User: The target is the glycine cleavage system H protein from Agaricomycetes incertae sedis.

Target sequence: MAARLIPRVFSAGLAPRASFQFAHATARSQFLSMRAIATKKYTPEHEWVLYDDATKIGTISITDYAQKALGDVVFVELPAIGTELAQGDNIGAVESVKAASDIYAPISGKIIEVNKGLDDKPGLLNADPEGEGWLCKIEASKPEEIDSLLDEAAYKQLCEEGHQE

Starting nanobody, numbered sequentially along the chain: QVQLQESGGGLVQAGGSLRLSCAVSGSISIISNMDWYRQAPGKQRELVASLYLNGATDYADSVKGRFTITRDNAKNTVYLQMNSLKPEDTAVYYCHARVILSSPIFRAGDYWGQGTQVTVSS

Predicted structure:
């Protein structure tokens, strides 16, 4: 329950700077409703993007399904910061002891950050693929492209059809 | 391995309709999205319509309300229904598909048809 200020999160009405004495839900909640909502979307190429619609920045990596299929990751090729990409462009690769996978941009934009920790610890992709195993961050140039991506339910269905079939 | 074959182009009078088809064949795992592009003489190829795997569609402003993209998953075929055609729609129309290959694991490919001519006379 903590952070008084700011957390991104959500809500309510009129004056985002309401004093605590008028503790309606939500100066915090008003205040919070003005904060970005992070949206998690997936591609059929087995990437996820966690997209912050206030900043237009998406965090990208491979899914838990993909890291399981690859096995132990030994190398990650990360994109160069400043690279401008269209949706679907190759941004890098993940190599394991038994396989390799290309990584593709879920949305168009410019690469603004890469996780250099993967140079030393590529196994973060196996251990925490949807957290500390993030690959890069992209500043979206066409934010509407998020609506072309799969939500979690559709992505899980895709993965189940690929195995059960 | 993967082949795209367009059909349905031809000559039509302004105000008429055509339906383009694009059949995808070969060793494919998933077709993630399918698009139609067009290229008029002396112009760059432009995106006309997209159909994403989640069913979302997108259209160039110049064709909204007149063109409709659909797919038949059982036949691996995408269609472009073109109504209220105008002379400005005259172009070679190309089908594009993004296909996910199972080997190497999780590699995508972009495949193009050879194009079909659409000519709209005044």
């Amino acid at each position: 329950m903590a952070a008084r200020l700011i957390p991104r999160v959500f809500s309510a009405g009129l004056a985002p700077r309401a004093s605590f004495q008028f503790a309606h839900a939500t100066a915090r909640s008003q205040f919070l409703s003005m904060r970005a909502i992070a949206t998690k979307k997936y591609t059929p190429e087995h990437e996820w993007v966690l997209y912050d619609d206030a900043t237009k920045i998406g965090t990208i990596s491979i899914t838990d399904y993909a890291q399981k299929a690859l096995g132990d990751v030994v190398f990650v090729e990360l994109p160069a910061i400043g690279t401008e990409l269209a949706q679907g462009d190759n941004i890098g690769a993940v190599e394991s002891v038994k396989a390799a996978s290309d990584i593709y941009a879920p949305i168009s934009g410019k690469i603004i950050e890469v996780n250099k920790g993967l140079d030393d610890k590529p196994g973060l992709l196996n251990a925490d693929p949807e957290g500390e195993g993030w690959l890069c961050k992209i500043e979206a140039s066409k934010p509407e492209e998020i609506d072309s991506l799969l939500d979690e339910a559709a992505y899980k269905q895709l993965c189940e059809e690929g195995h059960q079939e | 391995q993967v082949q795209l074959q367009e059909s349905g182009g031809g000559l039509v009078q302004a105000g008429g309709s055509l339906r383009l088809s694009c059949a995808v064949s070969g060793s494919i795992s998933i077709i993630s999205n399918m698009d139609w592009y067009r290229q008029a003489p002396g112009k760059q190829r432009e995106l006309v319509a997209s159909l994403y795997l989640n069913g979302a569609t997108d259209y160039a402003d110049s064709v909204k309300g007149r063109f409709t993209i659909t797919r038949d998953n059982a036949k691996n075929t995408v269609y472009l229904q073109m109504n209220s055609l105008k002379p400005e729609d005259t172009a070679v129309y190309y089908c594009h598909a993004r296909v996910i290959l199972s080997s190497p694991i999780f590699r995508a490919g972009d495949y193009w048809g050879q194009g079909t001519q659409v000519t709209v006379s005044s």

Expert: All structures and binding changes here are computed predictions, not laboratory measurements.

User: Do R98K and F106L together weaken binding? In the binder's CDR3, Arg98 forms a salt bridge with target Glu45, hydrogen-bonds to the Gly88 backbone and touches Tyr104. Binder Phe106 rests against target His46, Tyr65, Ala66, Ala69 and Ser101.

Expert: Yes, the variant is predicted to bind more weakly, and it has no reliable pose. Lysine keeps the charge with fewer hydrogen-bonding options, and leucine covers less surface than phenylalanine. Either could be responsible.

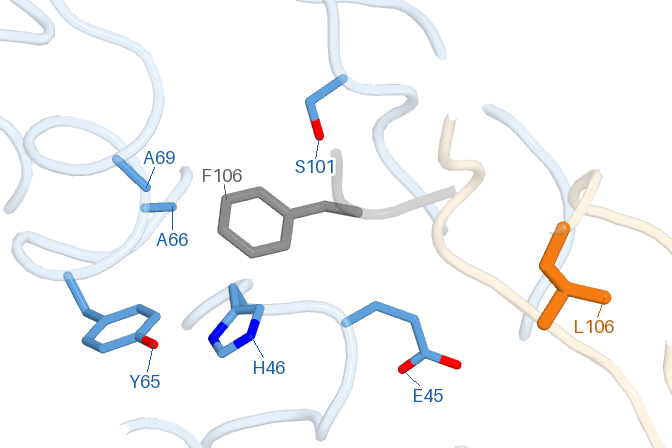
F106L overlaid on the earlier pose near target His46, Tyr65, Ala66 and Ala69, with the old side chain gray, the new one orange and the target blue. In every panel, a dashed line is a polar contact in that particular model; a bond that most other predictions lack is treated as absent in the text.

User: Do S32Y and I105A leave binding intact? Binder Ser32 in CDR1 touches target Pro44, and Ile105 in CDR3 touches target Ala99.

Expert: No, predicted binding is badly impaired, and the binder's placement becomes uncertain. Tyrosine may crowd the target's Pro44 loop, while alanine gives up nonpolar surface, but their effects cannot be separated.

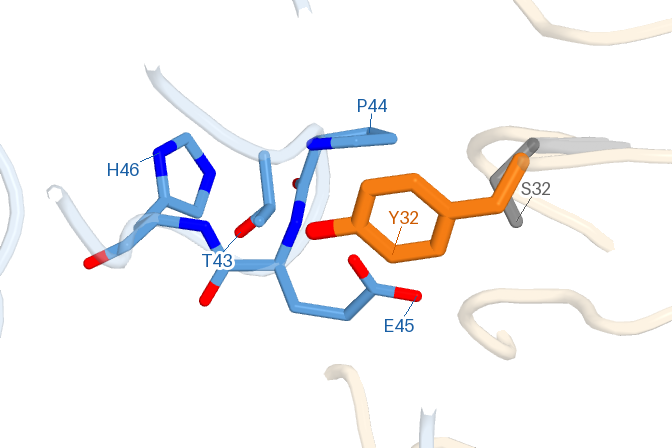
S32Y overlaid on the earlier pose beside target Thr43, Pro44, Glu45 and His46.

User: Estimate whether S32M with I100L improves, impairs or maintains binding. Binder Ser32 meets target Pro44, and Ile100 in CDR3 meets both Pro44 and Glu45.

Expert: It likely impairs binding, with no dependable pose predicted. Both substitutions alter the surface facing the same target loop, so methionine's length or leucine's different branching could spoil the fit.

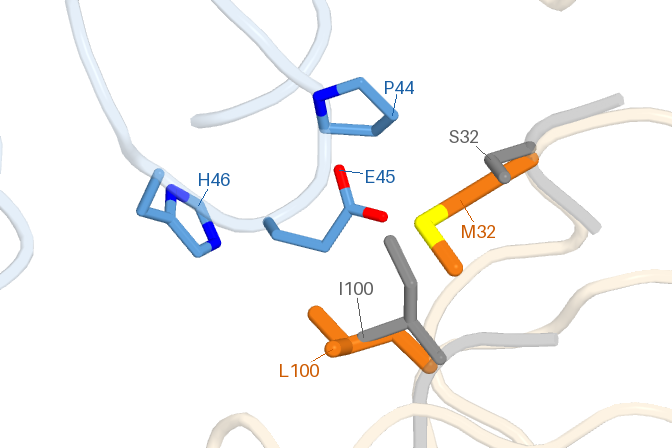
S32M and I100L near target Pro44, Glu45 and His46.

User: What's the likely effect of N54L? Binder Asn54 in CDR2 hydrogen-bonds to the backbone of target Asp147 and Leu149 and lies against Ser148.

Expert: A large predicted loss in binding, without a settled pose. Leucine is about the size of asparagine, but its side chain cannot form hydrogen bonds, which the exposed target backbone here probably needs.

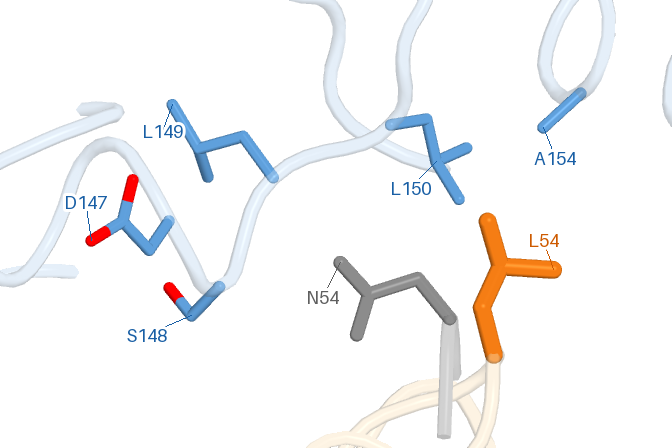
N54L overlaid on the earlier pose beside target Asp147, Ser148, Leu149 and Leu150.

User: Does R98I alone make a weaker binder? It replaces the arginine that pairs with target Glu45 and contacts Gly88 and Tyr104.

Expert: Yes, far weaker in the prediction, and no trustworthy pose emerges. Isoleucine is short and uncharged, so it can supply neither the salt bridge nor the hydrogen bond to the target backbone. Those interactions probably anchor CDR3.

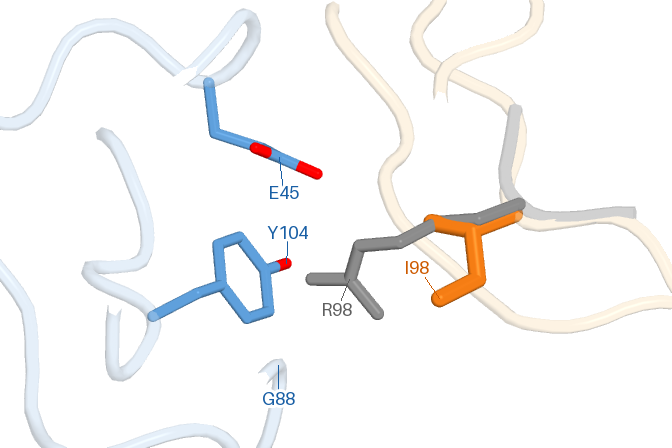
R98I overlaid on the earlier pose among target Glu45, Gly88 and Tyr104.

User: Does P104E preserve binding? Binder Pro104 in CDR3 only grazes target Ala100.

Expert: Yes, and it greatly improves predicted binding, making this the best design so far. Binder Glu104 has no lasting target contact of its own. Nearby, binder Phe106 leaves target His46, gains Leu70 and forms a backbone-to-backbone hydrogen bond with Asp102. Removing proline's rigid ring may let the loop seat better, though the contacts don't establish the cause.

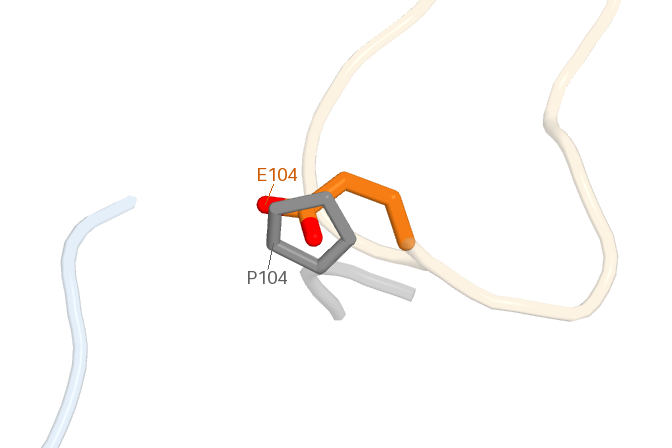
P104E with the old binder overlaid on the new pose and no target residue close enough to draw.

User: With P104E carried forward, estimate the effect of N54G, which removes the binder side chain bonded to the backbone of target Asp147 and Leu149.

Expert: It likely impairs binding severely. Glycine merely brushes target Leu150, and the modelled pose shifts: binder Ile100 loses target Pro44, while Phe106 returns to His46. Like leucine, glycine has no side-chain hydrogen bonds to offer, which suggests these help hold the binder in position.

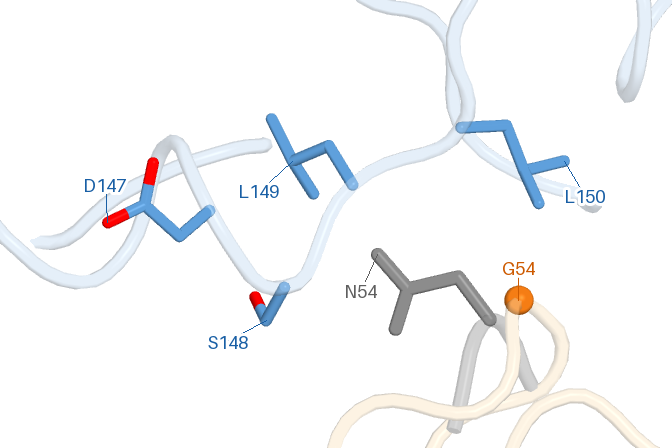
N54G beside target Asp147, Ser148, Leu149 and Leu150.

User: What's the likely effect of R107N? Binder Arg107 in CDR3 lies against target Asp102 and forms a salt bridge with it.

Expert: A predicted gain in binding, so this becomes the best design so far. Asn107 still touches target Asp102 but hydrogen-bonds to its backbone. Binder Phe106 loses its own bond to that backbone, and Ile100 loses target Pro44. A compact amide may suit this target strand better than a long, flexible charged side chain.

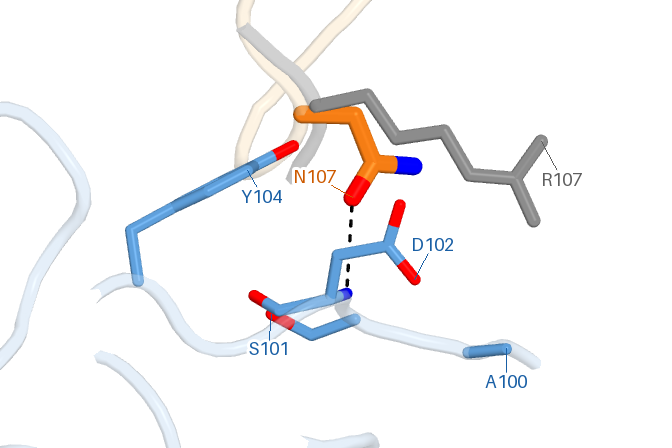
R107N near target Ala100, Ser101, Asp102 and Tyr104.

User: The design now carries P104E and R107N. Would N107S, replacing the asparagine bonded to the target's Asp102 backbone, weaken it?

Expert: Yes, binding is predicted to be weaker. Ser107 keeps no consistent target contact, although binder Arg98 picks up target Tyr104. The shorter serine probably reaches the strand less reliably.

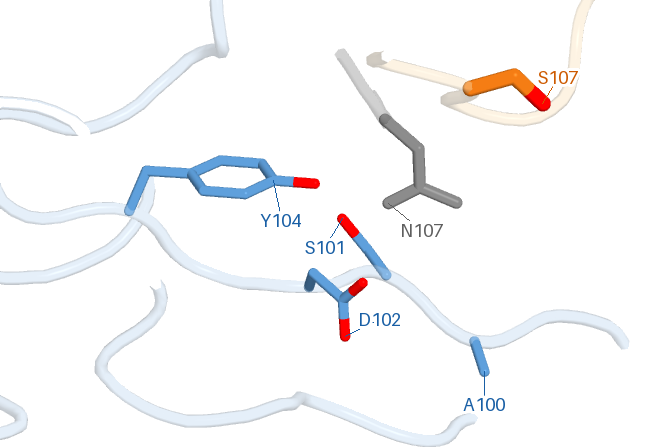
N107S near target Ala100, Ser101, Asp102 and Tyr104.

User: Do S32I and N54W leave binding intact? Binder Ser32 now hydrogen-bonds to target Glu45 as well as touching Pro44, and Asn54 still engages target Asp147, Ser148 and Leu149.

Expert: No, predicted binding falls sharply and the pose is unresolved. Isoleucine removes a hydroxyl, and tryptophan puts a bulky ring where a small amide fitted. The earlier losses at binder position 54 make tryptophan a suspect, but the pair doesn't isolate it.

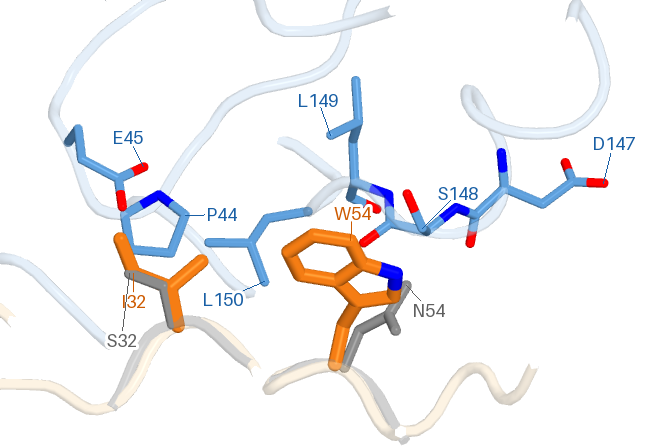
S32I and N54W overlaid on the earlier pose near target Pro44, Glu45 and Asp147 through Leu150.

User: Estimate whether I100Y improves, impairs or maintains binding. Binder Ile100 currently rests on target Glu45.

Expert: It likely impairs binding heavily, and the prediction finds no convincing pose. The space beside the target's Glu45 loop may accept a compact aliphatic side chain but not an aromatic ring.

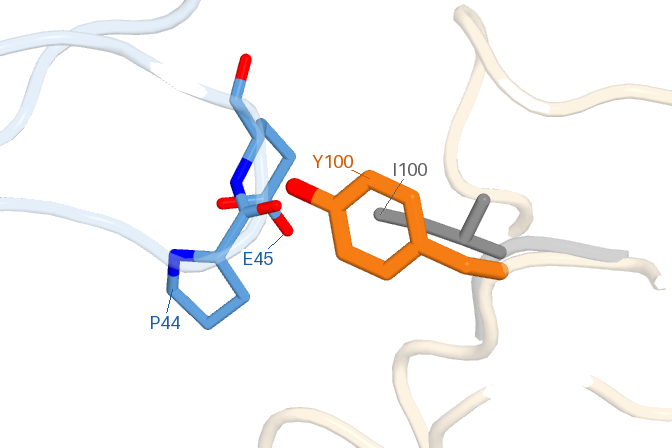
I100Y overlaid on the earlier pose beside target Pro44 and Glu45.

User: What's the likely effect of F106Y? Binder Phe106 nestles against target Ala66, Ala69, Leu70 and Ser101.

Expert: A large predicted loss, with no reliable placement of the binder. Tyrosine adds only a hydroxyl, but this helical patch of the target is mostly nonpolar. The extra group may clash or be buried without a hydrogen-bonding partner.

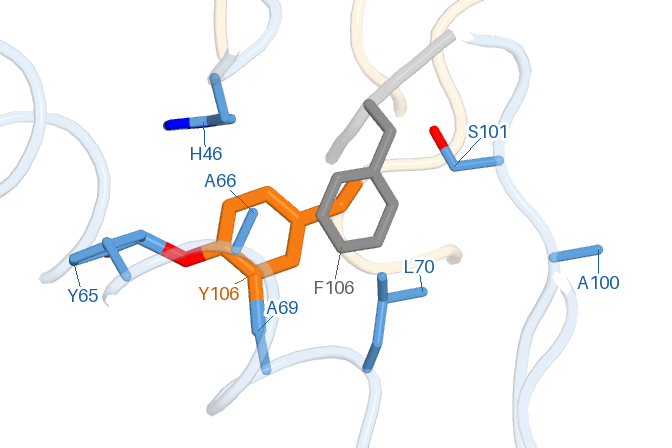
F106Y among target Ala66, Ala69, Leu70 and Ser101.

User: Do Y52I and L53N weaken the binder? In its CDR2, Tyr52 lies against target Ser148, and Leu53 against target Pro44 and Leu150.

Expert: Yes, the variant is predicted to be much weaker, and its pose is uncertain. It loses a broad ring and puts a polar amide against two nonpolar target residues. Either change could undermine the packing.

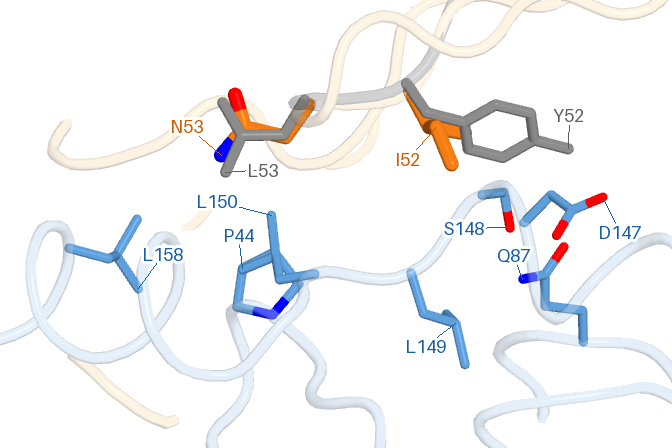
Y52I and L53N overlaid on the earlier pose near target Pro44, Ser148 and Leu150.

User: Does A108T leave binding intact? Binder Ala108 in CDR3 touches target Glu45 and Tyr104, and its backbone hydrogen-bonds to that tyrosine.

Expert: No, it impairs predicted binding. Thr108 still touches target Tyr104 but loses the hydrogen bond and Glu45. Binder Asn107 also loses its bond to target Asp102, and Arg98 trades packing against Gly88 for Tyr104. Although binder Ile100 regains target Pro44, the branched threonine seems to nudge CDR3 out of its preferred position.

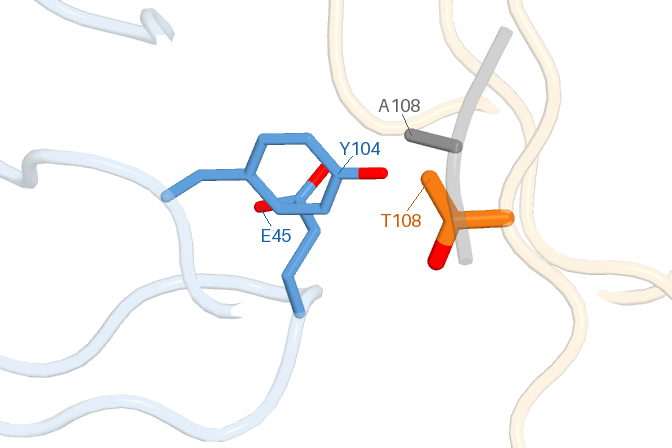
A108T beside target Glu45 and Tyr104.

User: Estimate the effect of R98Y. Binder Arg98 still holds target Glu45 by a salt bridge and the Gly88 backbone by a hydrogen bond.

Expert: It likely impairs binding greatly, leaving no credible pose. Tyrosine can donate a hydrogen bond but has no positive charge. Together with the isoleucine result, this suggests the site needs arginine's charge and reach.

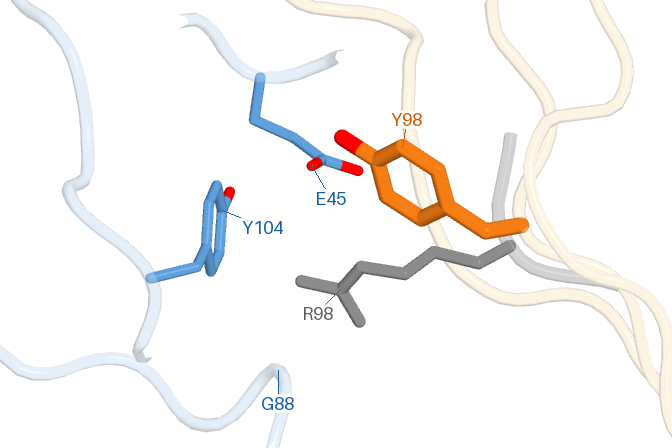
R98Y overlaid on the earlier pose among target Glu45, Gly88 and Tyr104.

User: What's the likely effect of N33R with N107S? Binder Asn33 in CDR1 has no persistent target contact, and Asn107 bonds to the target's Asp102 backbone.

Expert: Likely no real change in predicted binding, so neither is kept. Binder Arg33 and Tyr52 both gain hydrogen bonds to target Gln87, Ser107 bonds to Asp102, and Ala108 loses Glu45. Since N107S alone is unfavorable in the same design, N33R appears to compensate, perhaps by reaching Gln87.

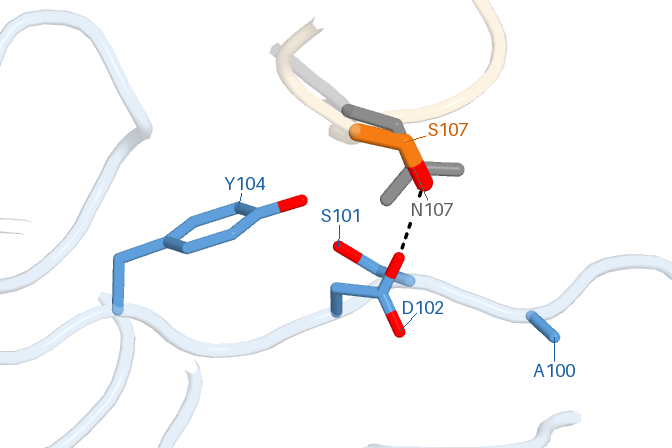
The N107S substitution of this pair near target Ala100, Ser101, Asp102 and Tyr104.

User: Do I30V and N54S make a weaker binder? Binder Ile30 in CDR1 touches target Leu158, and Asn54 bonds to the backbone of target Asp147 and Leu149.

Expert: Not weaker; the variant is predicted to be stronger and becomes the best design so far. Val30 keeps the contact with target Leu158. Ser54 hydrogen-bonds to the target's Ser148 backbone and touches Leu150. Serine is both small and polar, which may explain why it fits where leucine and glycine don't. Neither substitution can take the credit alone.

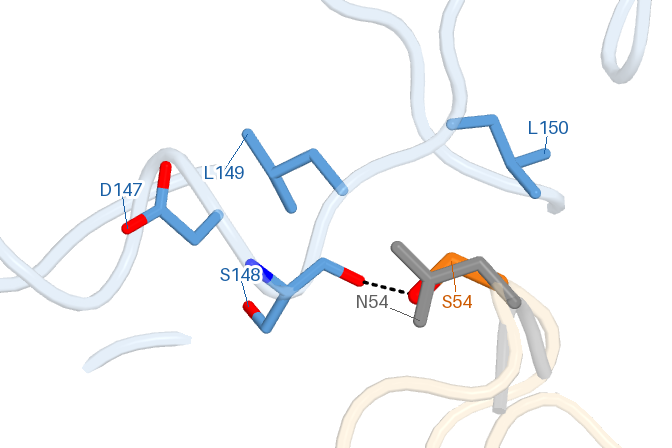
N54S beside target Asp147, Ser148, Leu149 and Leu150.

User: With that pair carried forward, do S32V and I105L leave binding intact? Binder Ser32 touches target Pro44 and bonds to Glu45, while Ile105 just skims target His46.

Expert: Yes, predicted binding is essentially untouched, and the pair is not kept. Val32 contacts target Pro44 and Glu45 without the hydrogen bond, and Leu105 reaches target Ala69 and Leu70. New packing may offset the lost bond, or both changes may be neutral.

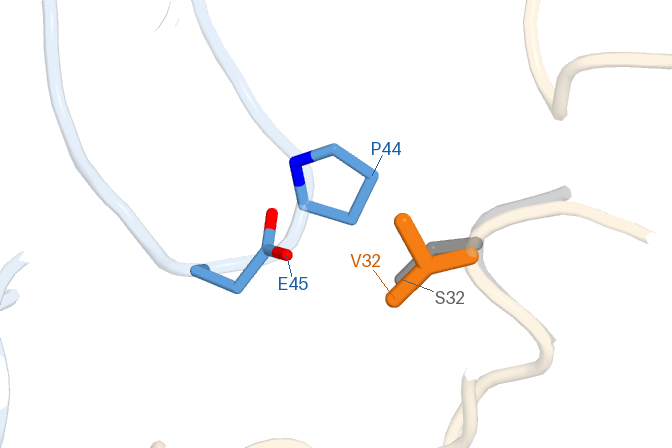
S32V beside target Pro44 and Glu45.

User: Which design is best overall, and what does this target want from a binder?

Expert: The best carries I30V, N54S, P104E and R107N. It is predicted to bind far better than the starting nanobody, with a confidently modelled interface.

Final sequence: QVQLQESGGGLVQAGGSLRLSCAVSGSISVISNMDWYRQAPGKQRELVASLYLSGATDYADSVKGRFTITRDNAKNTVYLQMNSLKPEDTAVYYCHARVILSSEIFNAGDYWGQGTQVTVSS

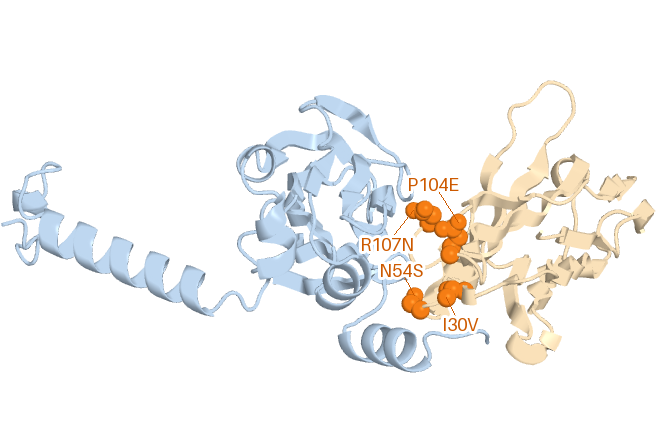
The final complex, with the target pale blue, the binder pale orange and the side chains that differ from the start as orange spheres.

In the binder's CDR3, the predictions favor Arg98 to grip target Glu45 and the Gly88 backbone, and Phe106 to cover target Ala66, Ala69 and Leu70. They favor compact neighbors: Ile100 against target Glu45, Asn107 at the Asp102 backbone and Ala108 against Tyr104. Glutamate is preferred to proline at binder position 104, even without a steady contact.

In CDR2, they favor a small hydrogen-bonding side chain at 54, serine or asparagine, facing the target backbone around Ser148. Binder Tyr52 and Leu53 pack alongside, though they are only tested together. In CDR1, the favored designs have an aliphatic residue at 30 against target Leu158 and a small one at 32 beside Pro44 and Glu45.

The predictions argue against isoleucine or tyrosine at binder position 98, tyrosine at 100 or 106, threonine at 108, and leucine or glycine at 54.